# Antibody variants against ribosomal protein L7/L12

The target was ribosomal protein L7/L12 from Pseudomonas: MHSDNPNYASENNLYAVWLDSVGPDLIAVIAAVRELTGLPFGDAKALVESAPVAIATEISKDTADWAKARLEQARAQASVRPS

The starting antibody Fv, numbered sequentially along each chain, was: VH: EVQLVESGGGLVQPGGSLRLSCAASGFTISNSLMNWVRQAPGKGLEWVGEILNEVLKYTTHYAESVKGRFTISRDDSKNSLYLQMNSLKTEDTAVYYCARGPNIGLDKPEPGVHKGPWGQGTTVTVSS VL: DIVMTQTPLSLSVTPGQPASISCKSSQSALGRFGNMFLNWVLQKPGQSPQRLIYEVSKRDSGVPDRFSGSGSGTDFTLKISRVEAEDVGVYYCMQRGQGTTFGQGTKLEIK

The two are predicted to dock like this:
């Protein structure tokens, strides 16, 4: 039995980007989350302090991958998961 | 199956109060940010405000045009969103929609809710 | 506060012809990822609004491939390659980068 055809794959599904852990620089992670979500500082801080937590869901894979990279630039641990 | 249903609209005099409800079915609102959006007769869509989820402490944000007069609340156990409108003005006359916002702060994604559903709307008329 | 300005506000198109709608924001969307919160919404006559395009250019499921979005920074465009009768309605651009604001809407009609 062949594998599913990638051109028709369910990988058109949406994704979530997770902040798995904050790492050493809370302020940098809050800044990254503000850039990603558009949340005001206080809300972004509350979200970051709730890690492990989804930062955004129902986004395309390329946006999720890019968001993961942004969080990792702030030295957080991040992952992309199907949504 | 996935639905939002607004209710509580009606005719009210300027200075009056009205409470709108929005009931969700086919998905749970608990992880979603939720919004109210309105449309005055013959006009475009106008964001009214939002309420965040439990992870974000149910923080609310409002358009300047309604700040201080409108209050958004939610009851996740009843899968419902509310809009309390006080000190109503004729310019508040509109169809009011509730709408699901982005899912931020989830423990896990809500499967099958890929299109942010909009309700059918409930009409508020503020008139002498 | 971000203001979204649409042009034209009204558009009358012969079936089968293309249509193009412009949306300009008063400032760049917030942050380096602000563009990903730019949506297009359609409200067909007598119906509730529904999303067509998210993240500037991504079609929602079930949206025909004749719809396309593009743009960056402050300038965004929705194109319909071949307008059909079912496409009538009011199109709104919407940003979610800093609060939520809508453009004024563009009414699309068939000649």
């Amino acid at each position: 039995m062949h594998s599913d055809n990638p051109n028709y794959a369910s990988e058109n599904n949406l994704y979530a980007v997770w902040l798995d852990s904050v790492g050493p620089d809370l302020i940098a992670v809050i800044a990254a989350v503000r850039e990603l979500t558009g949340l005001p500082f206080g809300d972004a801080k509350a979200l970051v302090e709730s890690a492990p937590v989804a930062i955004a869901t129902e986004i395309s894979k390329d946006t999720a991958d890019w968001a993961k990279a942004r969080l990792e630039q702030a030295r957080a641990q991040a992952s992309v998961r199907p949504s | 199956e996935v639905q939002l249903v607004e209710s509580g609209g009606g005719l009210v005099q300027p200075g009056g109060s009205l409470r709108l409800s929005c009931a969700a079915s086919g998905f749970t609102i608990s992880n979603s940010l939720m919004n109210w959006v309105r449309q005055a007769p013959g006009k475009g869509l106008e964001w009214v405000g939002e309420i965040l989820n439990e992870v974000l402490k149910y923080t609310t944000h409002y358009a300047e045009s309604v700040k201080g007069r409108f209050t958004i609340s939610r009851d996740d156990s009843k899968n419902s969103l509310y809009l309390q409108m006080n000190s109503l003005k004729t310019e508040d006359t509109a169809v009011y929609y509730c709408a699901r916002g982005p899912n931020i702060g989830l423990d896990k994604p809500e499967p099958g809710v890929h299109k942010g559903p909009w309700g059918q709307g409930t009409t508020v008329t503020v008139s002498s | 506060d971000i203001v979204m300005t649409q042009t034209p506000l009204s558009l009358s198109v012969t079936p089968g012809q293309p249509a193009s709608i412009s949306c300009k924001s008063s400032q760049s969307a917030l942050g380096r990822f602000g563009n990903m919160f730019l949506n297009w919404v359609l409200q067909k006559p007598g119906q509730s609004p529904q999303r067509l395009i998210y993240e500037v250019s991504k079609r929602d499921s079930g949206v025909p491939d004749r719809f396309s979005g593009s743009g960056s920074g402050t300038d965004f465009t929705l194109k319909i390659s071949r307008v059909e009768a079912e496409d009538v309605g009011v199109y709104y651009c919407m940003q979610r980068g800093q609060g939520t604001t809508f453009g004024q809407g563009t009414k699309l009609e068939i000649k």

All structures and effects on binding were computed from a model of the interface, and none was measured.

## Heavy-chain CDR3 and the target strands

The first variant carried heavy-chain G116->Y, at a glycine with no stable target contact. The computed call was that binding went up. The tyrosine lay against target E58 and hydrogen-bonded to it, probably helping by giving this strand glutamate another partner. Heavy-chain L106 also gained a backbone hydrogen bond with target A54. This variant became the working design.

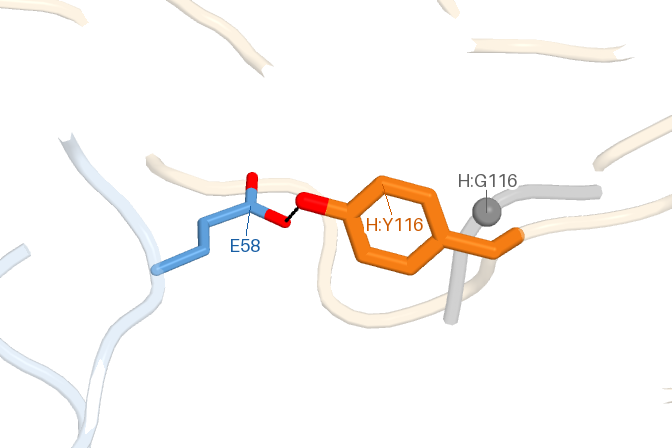
Heavy-chain G116->Y beside target E58, with the old residue in gray, the new in orange and the target in blue. Each close-up shows one of several predicted models, with close polar atoms joined by dashes; only those that persist from model to model count as bonds in the text.

Heavy-chain L106->V shortened a leucine that touched target T57 and made that bond with A54. With this edit, predicted binding was far better. The valine only grazed A54, while neighboring heavy-chain D107 gained contacts with target T57 and S83. The shorter side chain may have let the loop settle more comfortably, even though several hydrogen bonds were lost. The edit was carried forward.

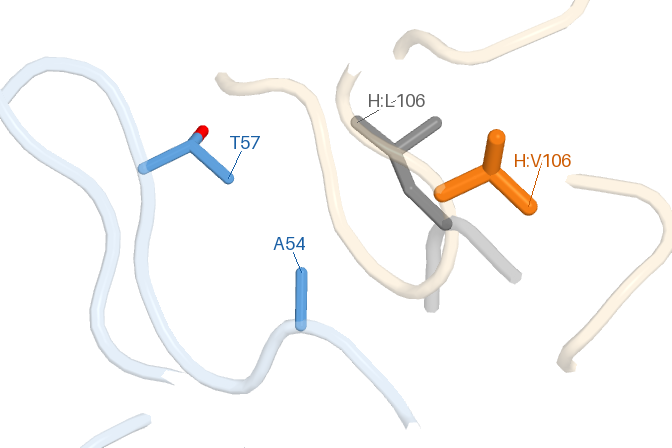
Heavy-chain L106->V with target A54 and T57.

## The helical face and the strand surface

Light-chain R32->T replaced a CDR1 arginine that rested against W66 in a target helix. The edit basically left predicted binding as it was. Threonine also touched W66, suggesting that this contact needed neither arginine's length nor its charge. The working design kept arginine.

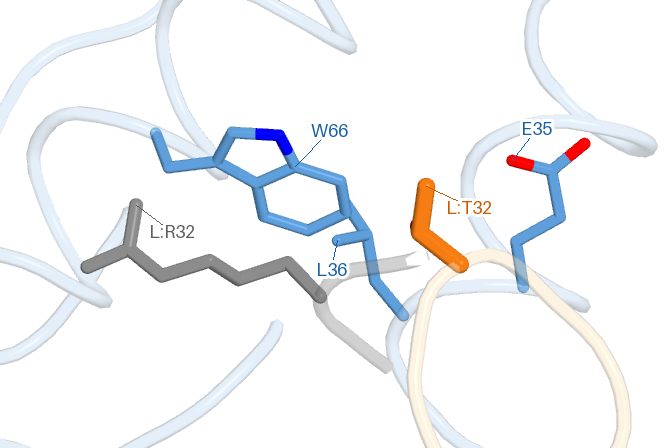
Light-chain R32->T near target E35, L36 and W66, with the earlier binder laid onto the new pose.

Heavy-chain N103->Q lengthened a CDR3 residue that touched target T57 and hydrogen-bonded to it through the backbone. The computed call put binding sharply down. Glutamine kept both contacts and added a hydrogen bond to target E58, but other heavy-chain residues lost packing against target T37, L39 and T57 while gaining contacts elsewhere. The extra methylene may have pushed the loop into a poorer fit.

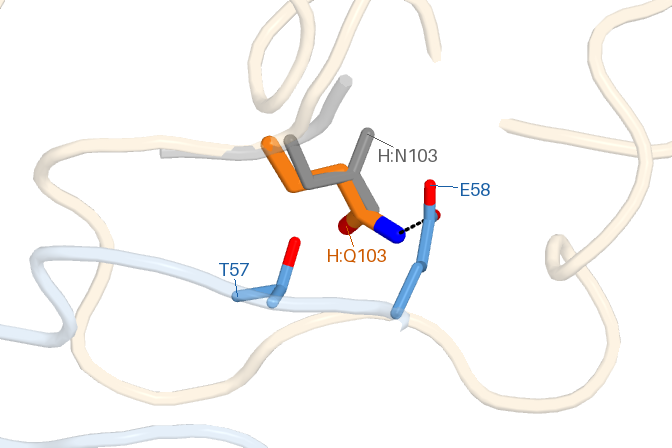
Heavy-chain N103->Q with target T57 and E58.

Heavy-chain G105->L added a side chain where glycine shared a backbone hydrogen bond with target A54. Binding was expected to be far poorer. The antibody could not be placed reliably, so no new contacts could be read. Backbone pairing requires a close approach, which plausibly left no room for leucine.

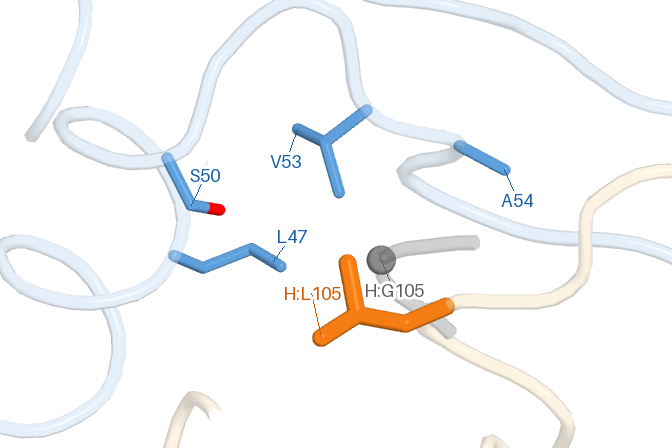
Heavy-chain G105->L with target L47, S50, V53 and A54.

Light-chain E55->Y replaced a CDR2 glutamate that hydrogen-bonded to target S60 and T63, close to the like charge of target D62. In the model, the edit greatly reduced binding. Tyrosine found no lasting contact, the antibody shifted, and heavy-chain D107 lost its hold on target T57 and S83. The carboxylate's hydrogen bonds were apparently worth more than any relief from charge repulsion.

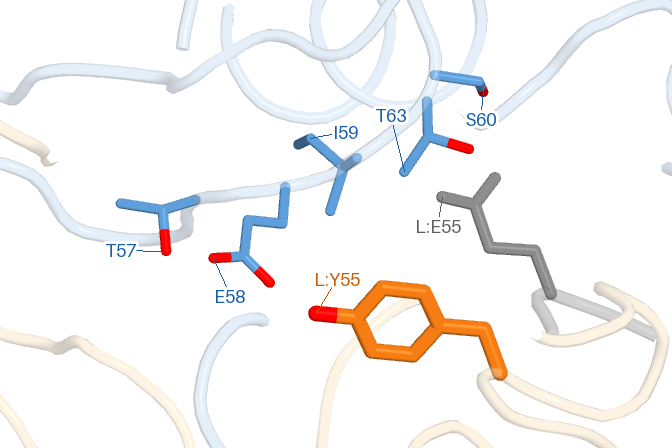
Light-chain E55->Y with target T57, E58, I59, S60 and T63.

Heavy-chain G105->N put a small polar side chain on the glycine that paired with target A54. The prediction was that binding fell steeply. No dependable placement of the antibody emerged. Since asparagine fared like leucine, the difficulty probably went beyond hydrophobicity to the space or backbone shape required here.

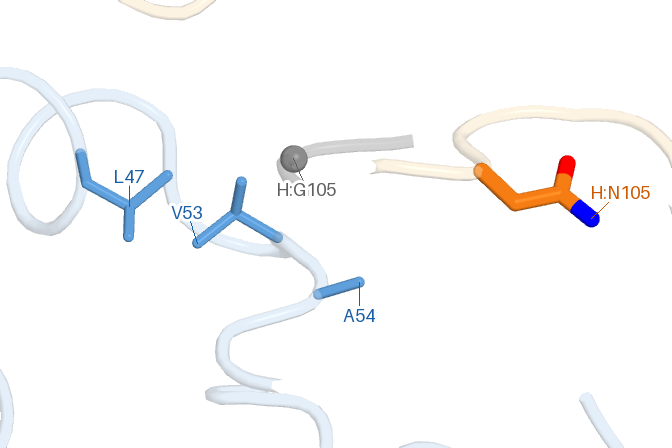
Heavy-chain G105->N near target L47, V53 and A54, with the variant laid onto the earlier design's pose.

Heavy-chain G105->R brought a long, positive side chain to the same backbone contact with target A54. With this edit, modelled binding was much poorer. The antibody moved, and arginine lay against target T37 with the A54 bond gone. The side chain seemed to find room only at the expense of the backbone pairing.

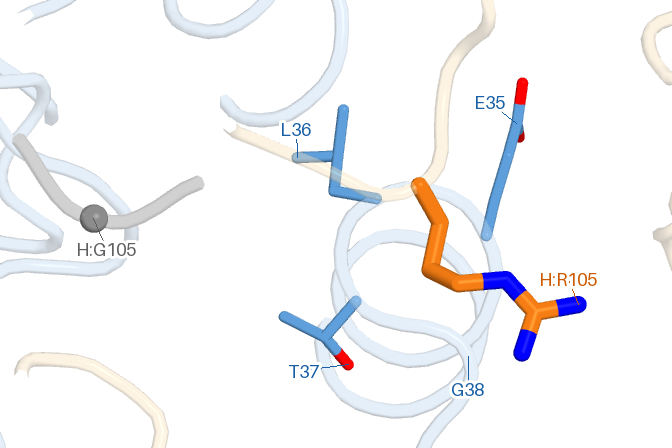
Heavy-chain G105->R near target E35, L36, T37 and G38, with the earlier binder laid onto the new pose.

Heavy-chain G105->K exchanged the glycine bonded to target A54 for a flexible lysine. What this did was cut predicted binding severely. The modelled complex was too uncertain to assign contacts. Side-chain flexibility was apparently no substitute for glycine's small size and backbone freedom.

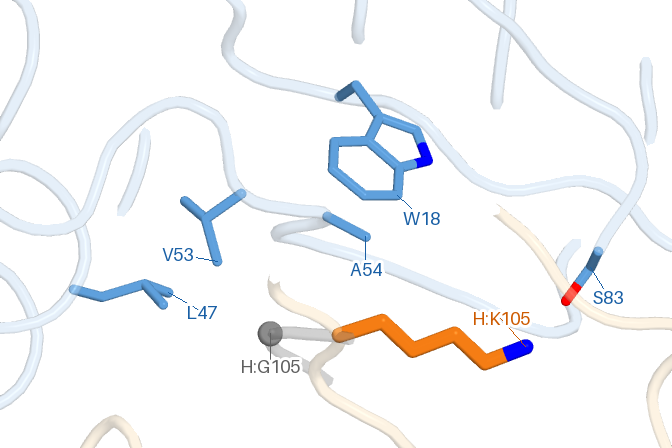
Heavy-chain G105->K with target W18, L47, V53, A54 and S83.

Light-chain F33->Y added a hydroxyl to a CDR1 ring that sat against target E35, L36, W66 and R70. The computed call was that binding stayed about flat. The antibody took a different pose, however, in which the tyrosine residue made a backbone hydrogen bond to target R34. The similar outcome therefore did not show that the original site accepted a hydroxyl. The working design kept phenylalanine.

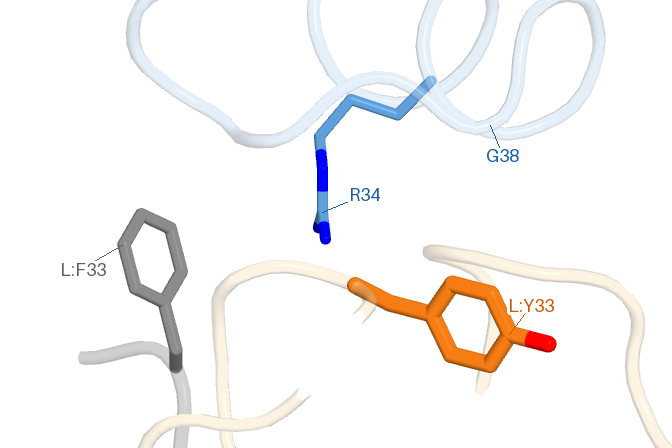
Light-chain F33->Y near target R34 and G38, with the earlier binder laid onto the new pose.

Heavy-chain G105->I placed a beta-branched residue at the backbone contact with target A54. Binding was predicted to be far poorer, and the model settled on no trustworthy arrangement. Isoleucine adds bulk next to the backbone and restricts its angles, and either could have prevented the close approach that glycine allowed.

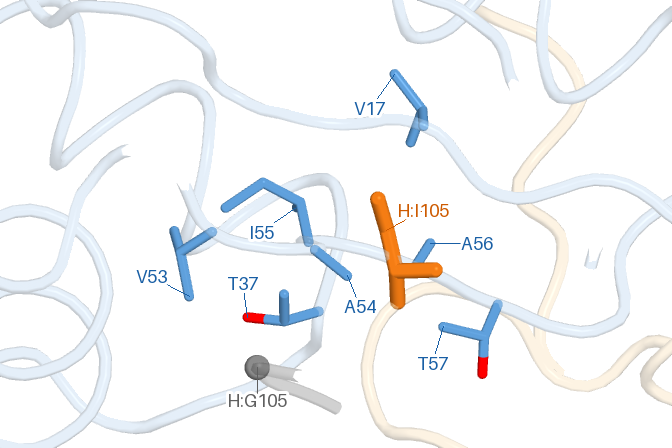
Heavy-chain G105->I near target V17, T37 and V53 through T57, with the variant laid onto the earlier design's pose.

## Around the target's N-terminal loop and W66

Heavy-chain H114->Y replaced a CDR3 histidine that touched target L14 and E58 and hydrogen-bonded to E58 and the backbone of S83. The edit reduced predicted binding. Tyrosine made no persistent contact, and light-chain R59 and S61 lost their contacts with target N12 and E11, respectively. The larger ring probably could not reproduce the hydrogen-bond geometry of histidine.

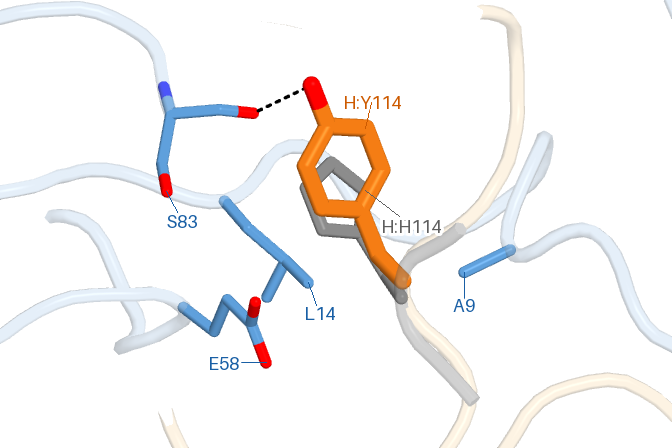
Heavy-chain H114->Y with target A9, L14, E58 and S83.

Light-chain R32->V put a small hydrophobic residue in place of the arginine lying against target W66. Here the computed call was that binding went down. Valine still touched W66, but light-chain backbone hydrogen bonds to target A9 and N12 disappeared. Similarly shaped threonine had been tolerated, so polarity may have mattered, although the local contacts did not explain the difference.

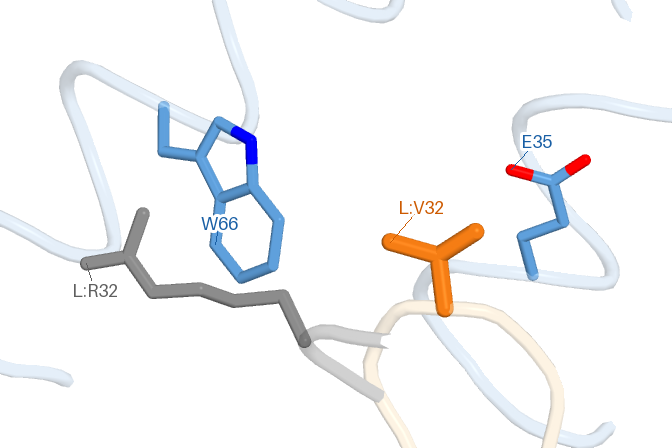
Light-chain R32->V near target E35 and W66, with the earlier binder laid onto the new pose.

## The middle of heavy-chain CDR3

Heavy-chain D107->K reversed the charge of a residue that touched target T57 and S83 and hydrogen-bonded to the latter. With this edit, binding was expected to be better. The pose shifted, and lysine lay along target V53 and hydrogen-bonded to the backbone of S50 and P52. Heavy-chain N103 regained its backbone pairing with target T57 and its bond to E58, while heavy-chain I104 left target L47. Lysine's reach to backbone carbonyls probably helped, and its charge may have suited this acidic target. This variant became the working design.

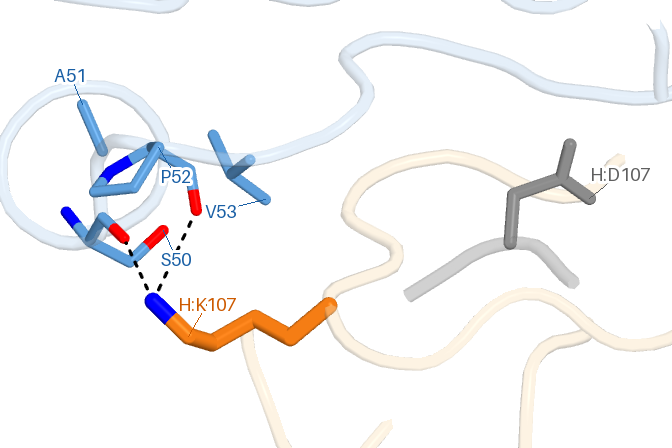
Heavy-chain D107->K near target S50, A51, P52 and V53, with the earlier binder laid onto the new pose.

Heavy-chain V106->F enlarged a valine that now paired with the backbone of target A54 and touched T57. The edit greatly reduced modelled binding. Phenylalanine kept those contacts and added packing against A54, but heavy-chain N103 lost a hydrogen bond to target T57, and heavy-chain G105 lost its backbone bond with target I55. As with leucine, extra bulk here seemed to compromise the loop's fit. Valine was retained.

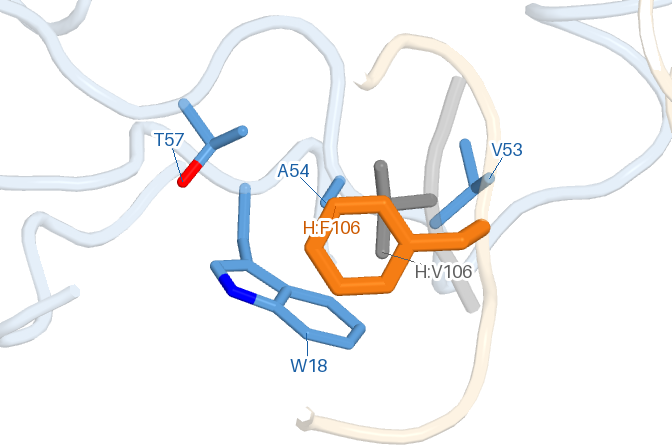
Heavy-chain V106->F with target W18, V53, A54 and T57.

## The whole interface

The best design combined heavy-chain G116->Y + L106->V + D107->K. It was predicted to bind far better than the start, with a confidently modelled interface.

Its sequence was: VH: EVQLVESGGGLVQPGGSLRLSCAASGFTISNSLMNWVRQAPGKGLEWVGEILNEVLKYTTHYAESVKGRFTISRDDSKNSLYLQMNSLKTEDTAVYYCARGPNIGVKKPEPGVHKYPWGQGTTVTVSS VL: DIVMTQTPLSLSVTPGQPASISCKSSQSALGRFGNMFLNWVLQKPGQSPQRLIYEVSKRDSGVPDRFSGSGSGTDFTLKISRVEAEDVGVYYCMQRGQGTTFGQGTKLEIK

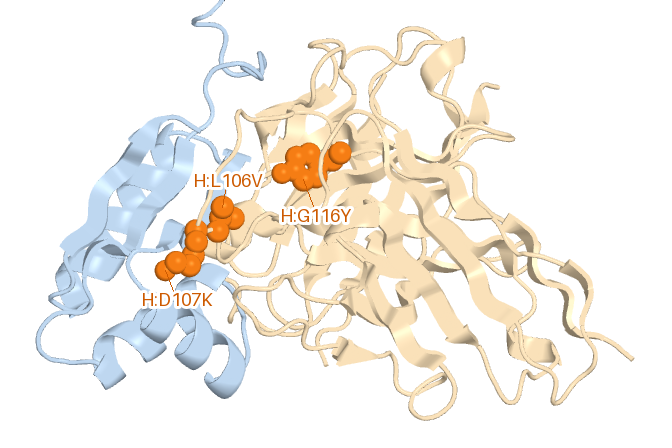
The final complex, with the target in pale blue, the antibody in pale orange and the side chains that differ from the start as orange spheres.

The predictions favored a heavy-chain CDR3 that paired closely with the target strand from A54 to T57. On the heavy chain, that meant asparagine at 103, glycine at 105 and a compact valine at 106, with lysine at 107 reaching the target backbone at S50 and P52. They also favored heavy-chain Y116 as a hydrogen-bond partner for target E58, alongside the untested salt bridge from heavy-chain R100, and heavy-chain H114 against the target's N-terminal loop.

On the light chain, the predictions favored the E55 carboxylate for bonding to target S60 and T63. Position 32 accepted arginine or threonine, and position 33 either phenylalanine or, in another pose, tyrosine.

The models disfavored every replacement tried for heavy-chain G105, larger residues at heavy-chain 103 and 106, tyrosine at heavy-chain 114 or light-chain 55, and valine at light-chain 32. An added contact at the edited residue appeared to count for little when the surrounding loop lost its fit.